Design review: a nanobody against an archaeal tubulin/FtsZ GTPase domain

The starting design is a nanobody (VHH) that sits across an acidic helix, and the strands and loops beside it, on a tubulin/FtsZ GTPase domain-containing protein from Candidatus Thermoplasmatota. All structures and effects on binding here are computed predictions, not measurements.

Target: MDVRVIGVGTLGRRMVVSLAKERKLKAQFVVVDDGDCDCCMTLTLDELKEAVPEILSADRVFILGALGGRTGTRAVEILIEHPAAASPRVEFYLVLPFAAESLRRRRAERLVARMKELGASVHLFDNEHLLRLNGHTTLRRAITIFPMRIQEAMYNFFRLSKETLEYEGFRLKDLDREIRLLEAVPAR

Starting binder: QVQLVESGGGLVQAGGSLRLSCAASGSISGRYRMGWYRQAPGKQRELVAAILSSGRTRYADSVKGRFTISRDNAKNTVYLQMNSLKPGDTAVYYCNLILFGGGLLDEYWGQGTQVTVSS

The predicted pose of the binder on its target:
């Protein structure tokens, strides 16, 4: 009944803004980022700290974002300190940074390992796999793939048609070849 | 259920001052964020200032040093003191309240009050 979709950091914000524009997803949308959006509630990290029990108390909670950046990673760290983050009703959809971003990558991997130890439900999308598309598409197009896959998971949960799903000027249906070349990063 | 009542908008010359008030009807004890957004014609709504129930404040860069948010806890009222007003501050100003209580994240908006800064 009560569904909450939380976008953390810049990528999470962009995904939530895109989902909220659809207006067919019956969810409360929340953004945790320094930027504002006029379509949904926006919280800073300090405000998130005060709202964690409420954030995690909905019947289903989806947390969307990228790890490696400051706000997105820190938001996930804050959320998993609360025991409810390990509930199966709480699901994380997270993009890992490229391996070349070594410090960010290591921090992200440690956080994911901790999340798995706590029993959290984590769906991973590894940017390193996008390197397999080198020579087959543009970078601008490639970096939309995992955000679209995450939004596709939301559409599947709400049982919505994905034919009109688009993100940042690209449609999901126009990425079939690129998606076939890739595999989703499994939750561990 | 909470209603927000705004007051204090109007016409003012550049360099002048205005003080906006927003009173919340009903109980808002506990954790919350209260503040002000503004929207100029043809622009997206933007945060101006916010205050948490803890007393921590936040301001948009464009208003830092000119605007001050404060609250009266006994009256469930927040104030926005706007000094050194510029024509670019012309907008509809909306009071906003987010309640973090009882497993709820509830958001409330005022009807808006016009602020017009003439050159």

Numbering is sequential along each chain, with no antibody scheme. In the binder's CDR1, R31 and R33 form salt bridges with target E54 and E47 and hydrogen bonds to the backbone of target E50 and T42, respectively. In CDR2, L52 and R58 also meet target E47, while R56 pairs with target D46. CDR3 lays F100 on the helix and I98, L105 and E107 against target M41. Each candidate modifies the incumbent, the best design so far, and is compared with it.

Candidate 1. Binding after R33Y+S53R+G103R+L104Y is predicted to be much weaker. No reliable pose emerges. Tyrosine cannot reproduce binder R33's salt bridge with target E47, and arginine may crowd the spot where binder G103's backbone bonds to target S57. Binder S53 and L104 only graze the target. The responsible replacement cannot be singled out.

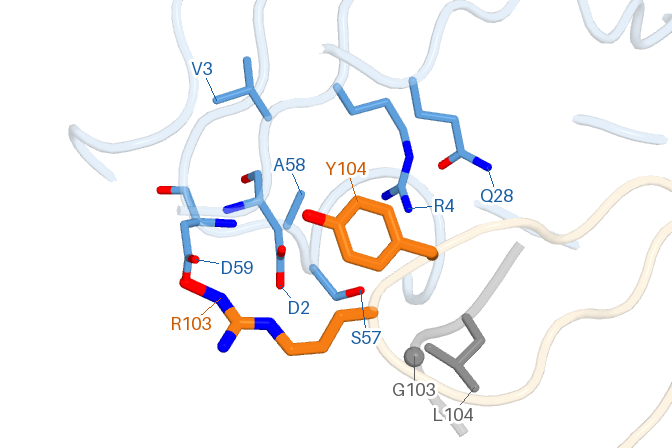
G103R and L104Y near target R4, Q28 and S57, with old side chains gray, new ones orange and target residues blue. Throughout, dashed lines are the polar contacts of just the one model drawn; the description keeps to bonds found in a majority of the models.

Candidate 2. L99Y+G102N+L104V+E107Q, when placed in the incumbent, favorably shifts predicted binding. These CDR3 positions keep their roles: 99 has no lasting contact, 102 and 104 skim target E54, and 107 rests on target M41. Nearby, binder I98 gains target L43, and binder L105 trades packing on target E54 for Q28. Shedding a negative charge may suit this acidic surface, though credit belongs to the set. All four replacements carry forward.

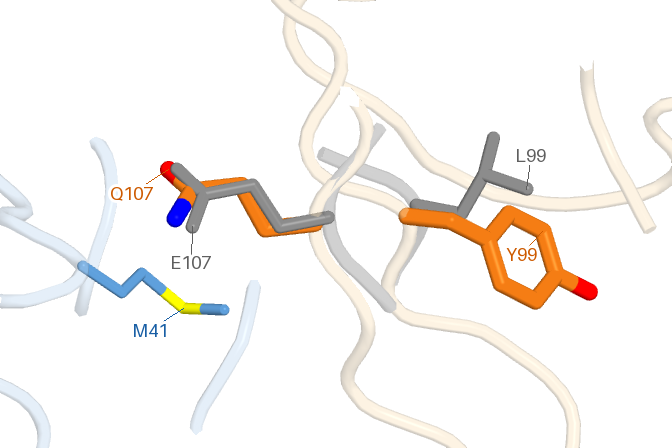
E107Q and L99Y, shown with target M41.

Candidate 3. If I98M+N102Y+L105V+Q107S were made, binding would probably be severely compromised. The model cannot place this binder with confidence. In the incumbent, binder I98, L105 and Q107 converge on target M41, with L105 also reaching target R4 and Q28. The shorter valine and serine plausibly leave that patch underfilled, although the other replacements may contribute.

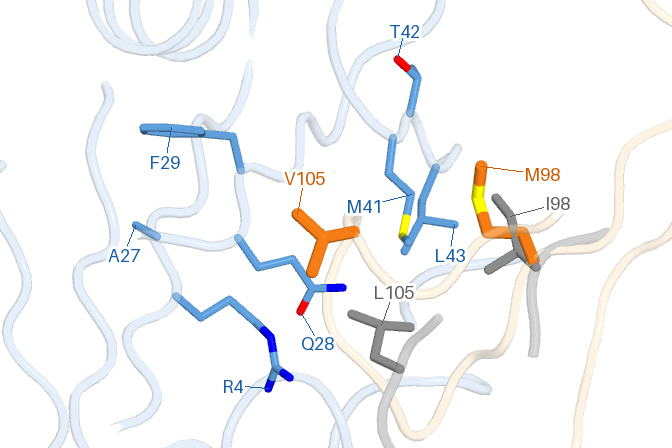
L105V and I98M, laid onto the incumbent's pose, near target R4, Q28, M41 and L43.

Candidate 4. Assuming the binder acquires R33S, the complex is expected to be far less stable. This replacement alone leaves the pose uncertain. Arginine lies along target E47, pairs with its carboxylate and donates a hydrogen bond to the backbone of target T42. Serine has neither the reach nor the charge, which likely explains the loss.

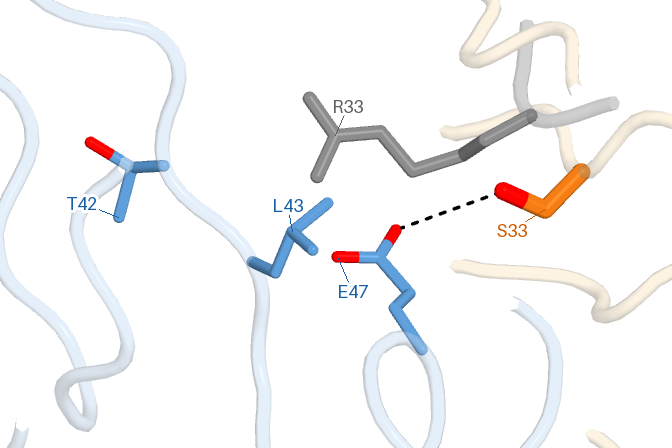
R33S beside target T42, L43 and E47.

Candidate 5. Modelled binding after R33H+L52N+S54K+F100R is much weaker. No dependable placement is found. The set disturbs binder R33 and L52 at target E47, binder S54's hydrogen bond to target E50, and binder F100's seat on target E50, A51 and E54. Positive charges at 54 and 100 do not rescue it, despite the acidic surroundings.

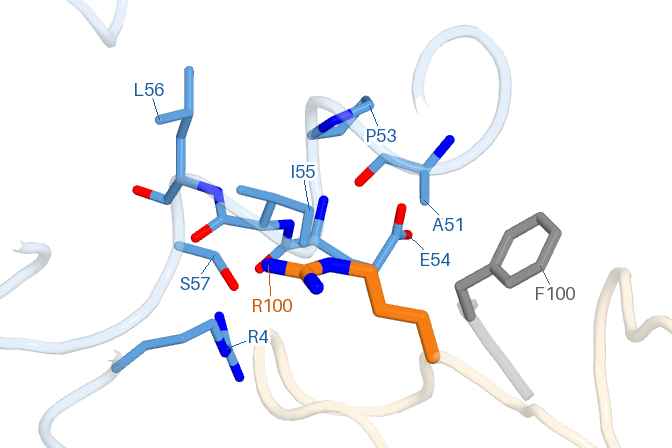
F100R, superimposed on the incumbent's pose, near target A51, E54 and I55.

Candidate 6. R33G, introduced into the incumbent, shifts predicted binding sharply for the worse. The binder again lacks a credible pose. Glycine offers no side chain to target E47 or T42. Together with the serine result, this suggests that the arginine anchors the interface.

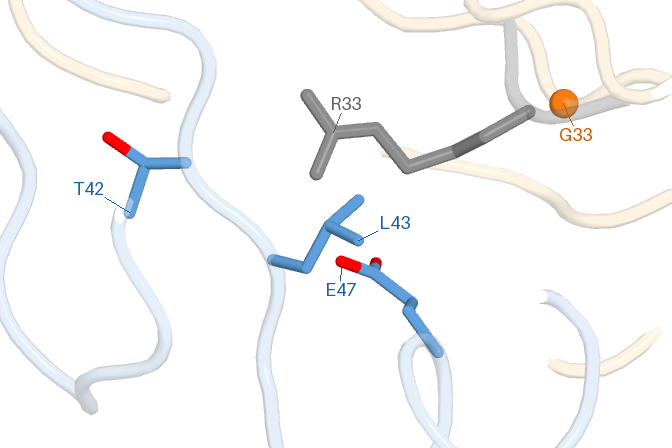
R33G, laid onto the incumbent's pose, beside target T42, L43 and E47.

Candidate 7. If R56P were made, binding would probably be improved. The CDR2 salt bridge to target D46 disappears, and proline makes no persistent contact. Over in CDR3, binder G103 gains a backbone hydrogen bond to target E54. Proline may stiffen CDR2 or let the binder settle differently, while an exposed salt bridge is often worth little in water. R56P joins the incumbent.

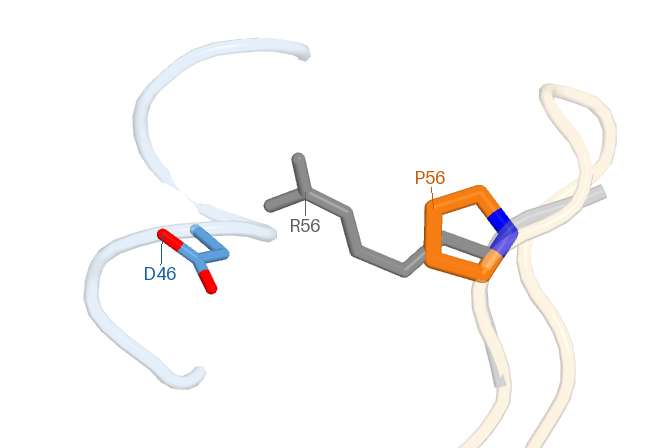
R56P, shown with target D46.

Candidate 8. With Q107Y, the complex is predicted to be far less stable. Tyrosine keeps glutamine's packing on target M41 and extends it to target C40, so the contacts do not explain the drop. The bulky ring may fit awkwardly at the CDR3 base. The incumbent keeps glutamine.

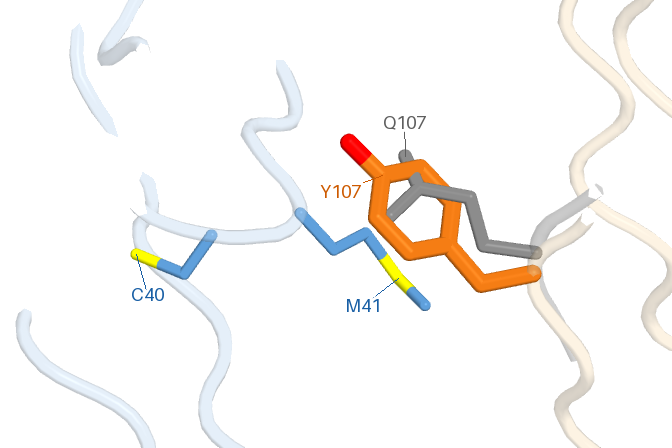
Q107Y against target C40 and M41.

Candidate 9. Binding after R31Y+F100Y+G101Y+Q107R is computed to be much weaker. The pose is unresolved. Losing binder R31 removes the charge that pairs with target E54, and tyrosine at 100 adds a hydroxyl to a ring seated against the helix. Binder Q107 on target M41 also changes, as does the marginal G101, so the cause stays open.

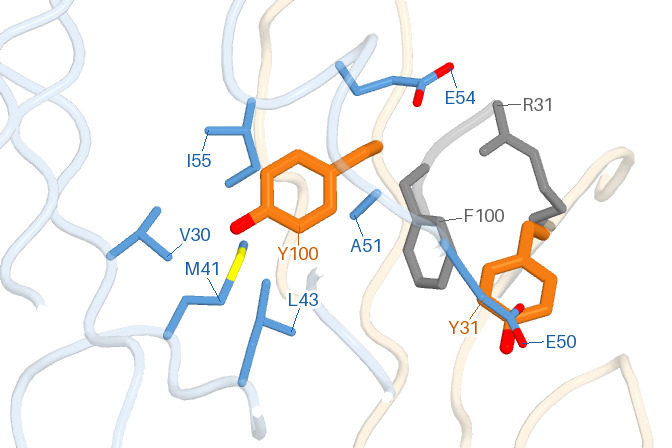
R31Y and F100Y, overlaid on the incumbent's pose, near target E50, A51, E54 and I55.

Candidate 10. G101Y alone moves predicted binding in a favorable direction. Like glycine, tyrosine only brushes target E54, but neighboring binder N102 gains a backbone hydrogen bond to that residue. Replacing a flexible glycine may steady CDR3 in a useful shape. G101Y is retained, and the previous candidate's loss probably arose from its other replacements.

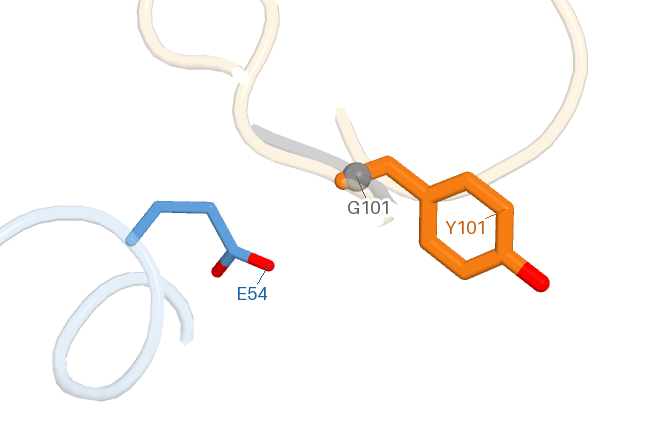
G101Y beside target E54.

Candidate 11. If L52T were made, binding would probably be compromised. Binder L52 packs against target E47, whereas threonine makes only glancing contact with target E47 and E50. Glutamate has a nonpolar stem, and the longer leucine likely covers it better. Leucine stays.

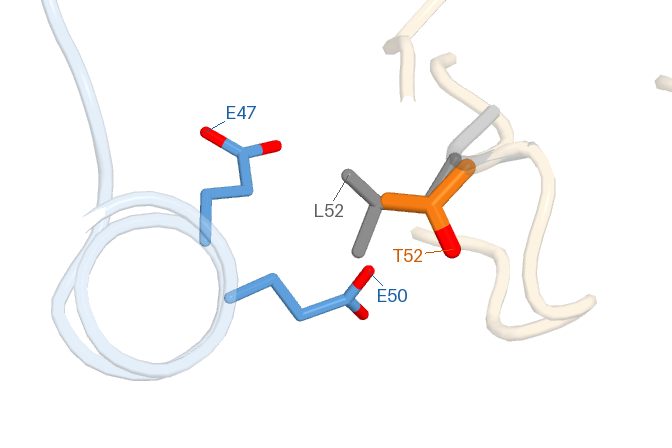
L52T near target E47 and E50.

Candidate 12. Assuming the binder acquires R33K+R58K+I98L+Y101F, the modelled complex is much less stable. Binder K33 keeps the packing and salt bridge at target E47 but loses the hydrogen bond to target T42. Binder K58 still lies on target T44 but no longer pairs with E47. Contacts at binder 98 and 101 are unchanged. The arginines' broad, branched head groups probably provide bonds that lysine cannot, though neither replacement is isolated.

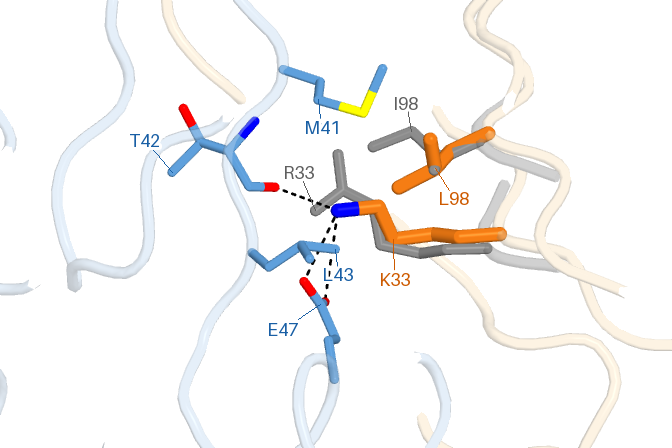
R33K and I98L with target M41, T42, L43 and E47.

Candidate 13. Predicted binding after A50G+F100Y+Y101F+L105A is much weaker. The model finds no convincing arrangement. Alanine cannot match binder L105's spread across target R4, Q28, M41 and I55, making it a plausible cause. However, binder F100 on the helix changes too, as do the lightly engaged A50 and Y101.

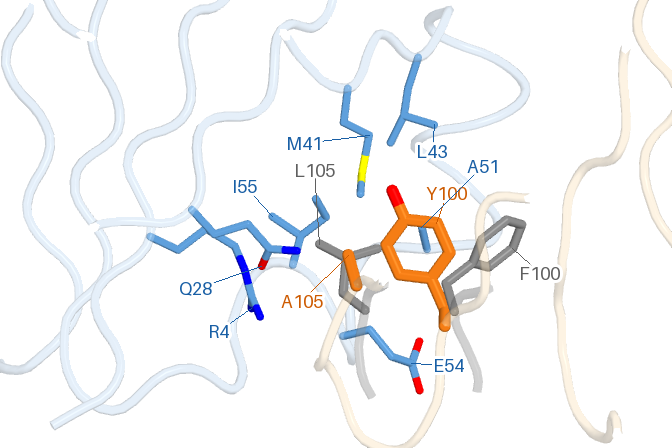
F100Y and L105A, laid onto the incumbent's pose, near target R4, Q28, M41, A51 and I55.

Candidate 14. L52M+S54A+F100L+G103N, when placed in the incumbent, shifts computed binding very unfavorably. The placement becomes unreliable. Alanine lacks the hydroxyl that binder S54 offers target E50, and both binder L52 and F100 change shape against the helix. Asparagine might also distort the loop where binder G103's backbone bonds to target E54 and S57. Their separate effects are unknown.

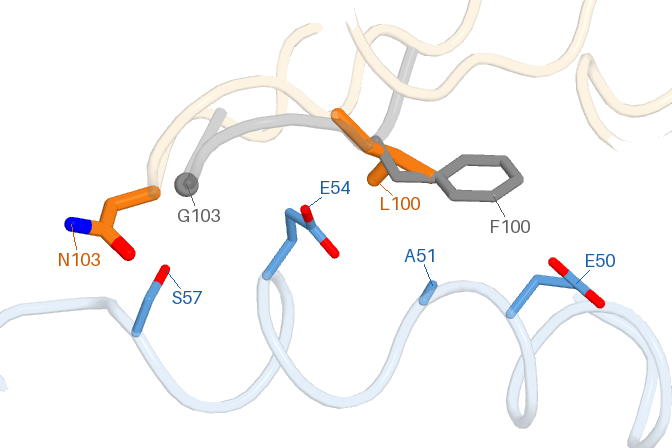
F100L and G103N near target E50, A51, E54 and S57.

Candidate 15. If T57I+I98L+Y101G+Q107E were made, binding would probably suffer. Binder 57 stays clear of the target, 98 still meets target M41 and L43, 101 skims target E54, and 107 remains on target M41. These contacts offer no explanation, but the set undoes the favorable G101Y and restores a negative charge. The incumbent stands.

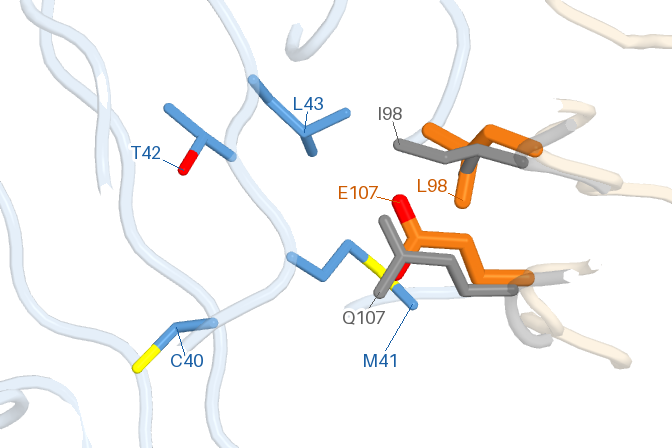
I98L and Q107E with target C40, M41, T42 and L43.

The best design is candidate 10, carrying R56P+L99Y+G101Y+G102N+L104V+E107Q. It has a confidently modelled interface and is predicted to bind far better than the start.

Final binder: QVQLVESGGGLVQAGGSLRLSCAASGSISGRYRMGWYRQAPGKQRELVAAILSSGPTRYADSVKGRFTISRDNAKNTVYLQMNSLKPGDTAVYYCNLIYFYNGVLDQYWGQGTQVTVSS

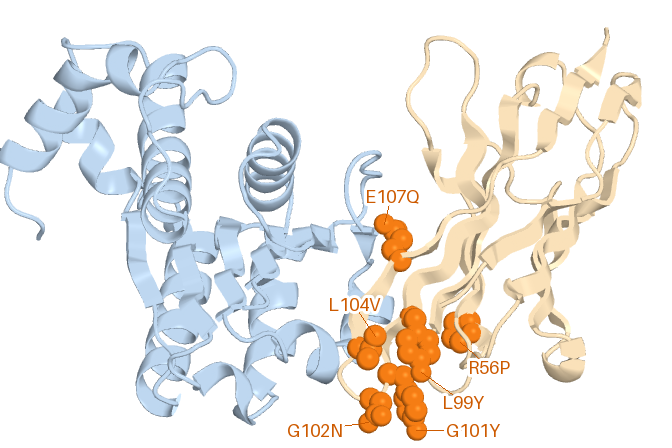
The final complex, with the target pale blue, the binder pale orange and side chains that differ from the start as orange spheres.

Against this target, the predictions favor arginine at binder 33, linking target E47 and T42, and leucine at 52 covering E47. Single replacements support both, along with proline at 56 and tyrosine at 101, which may help through loop shape. Glutamine at 107 is preferred to tyrosine.

The remaining preferences rest on contacts and combined replacements. They favor binder R31 and R58 facing the helix glutamates, S54's hydroxyl toward target E50, and F100's ring on the helix. Nonpolar binder I98 and L105 cover the patch around target M41, while N102 and G103 present backbone to target E54, with G103 also reaching S57. The predictions argue against shrinking the anchoring side chains, treating lysine as equivalent to arginine, or assuming that an extra contact or salt bridge must help.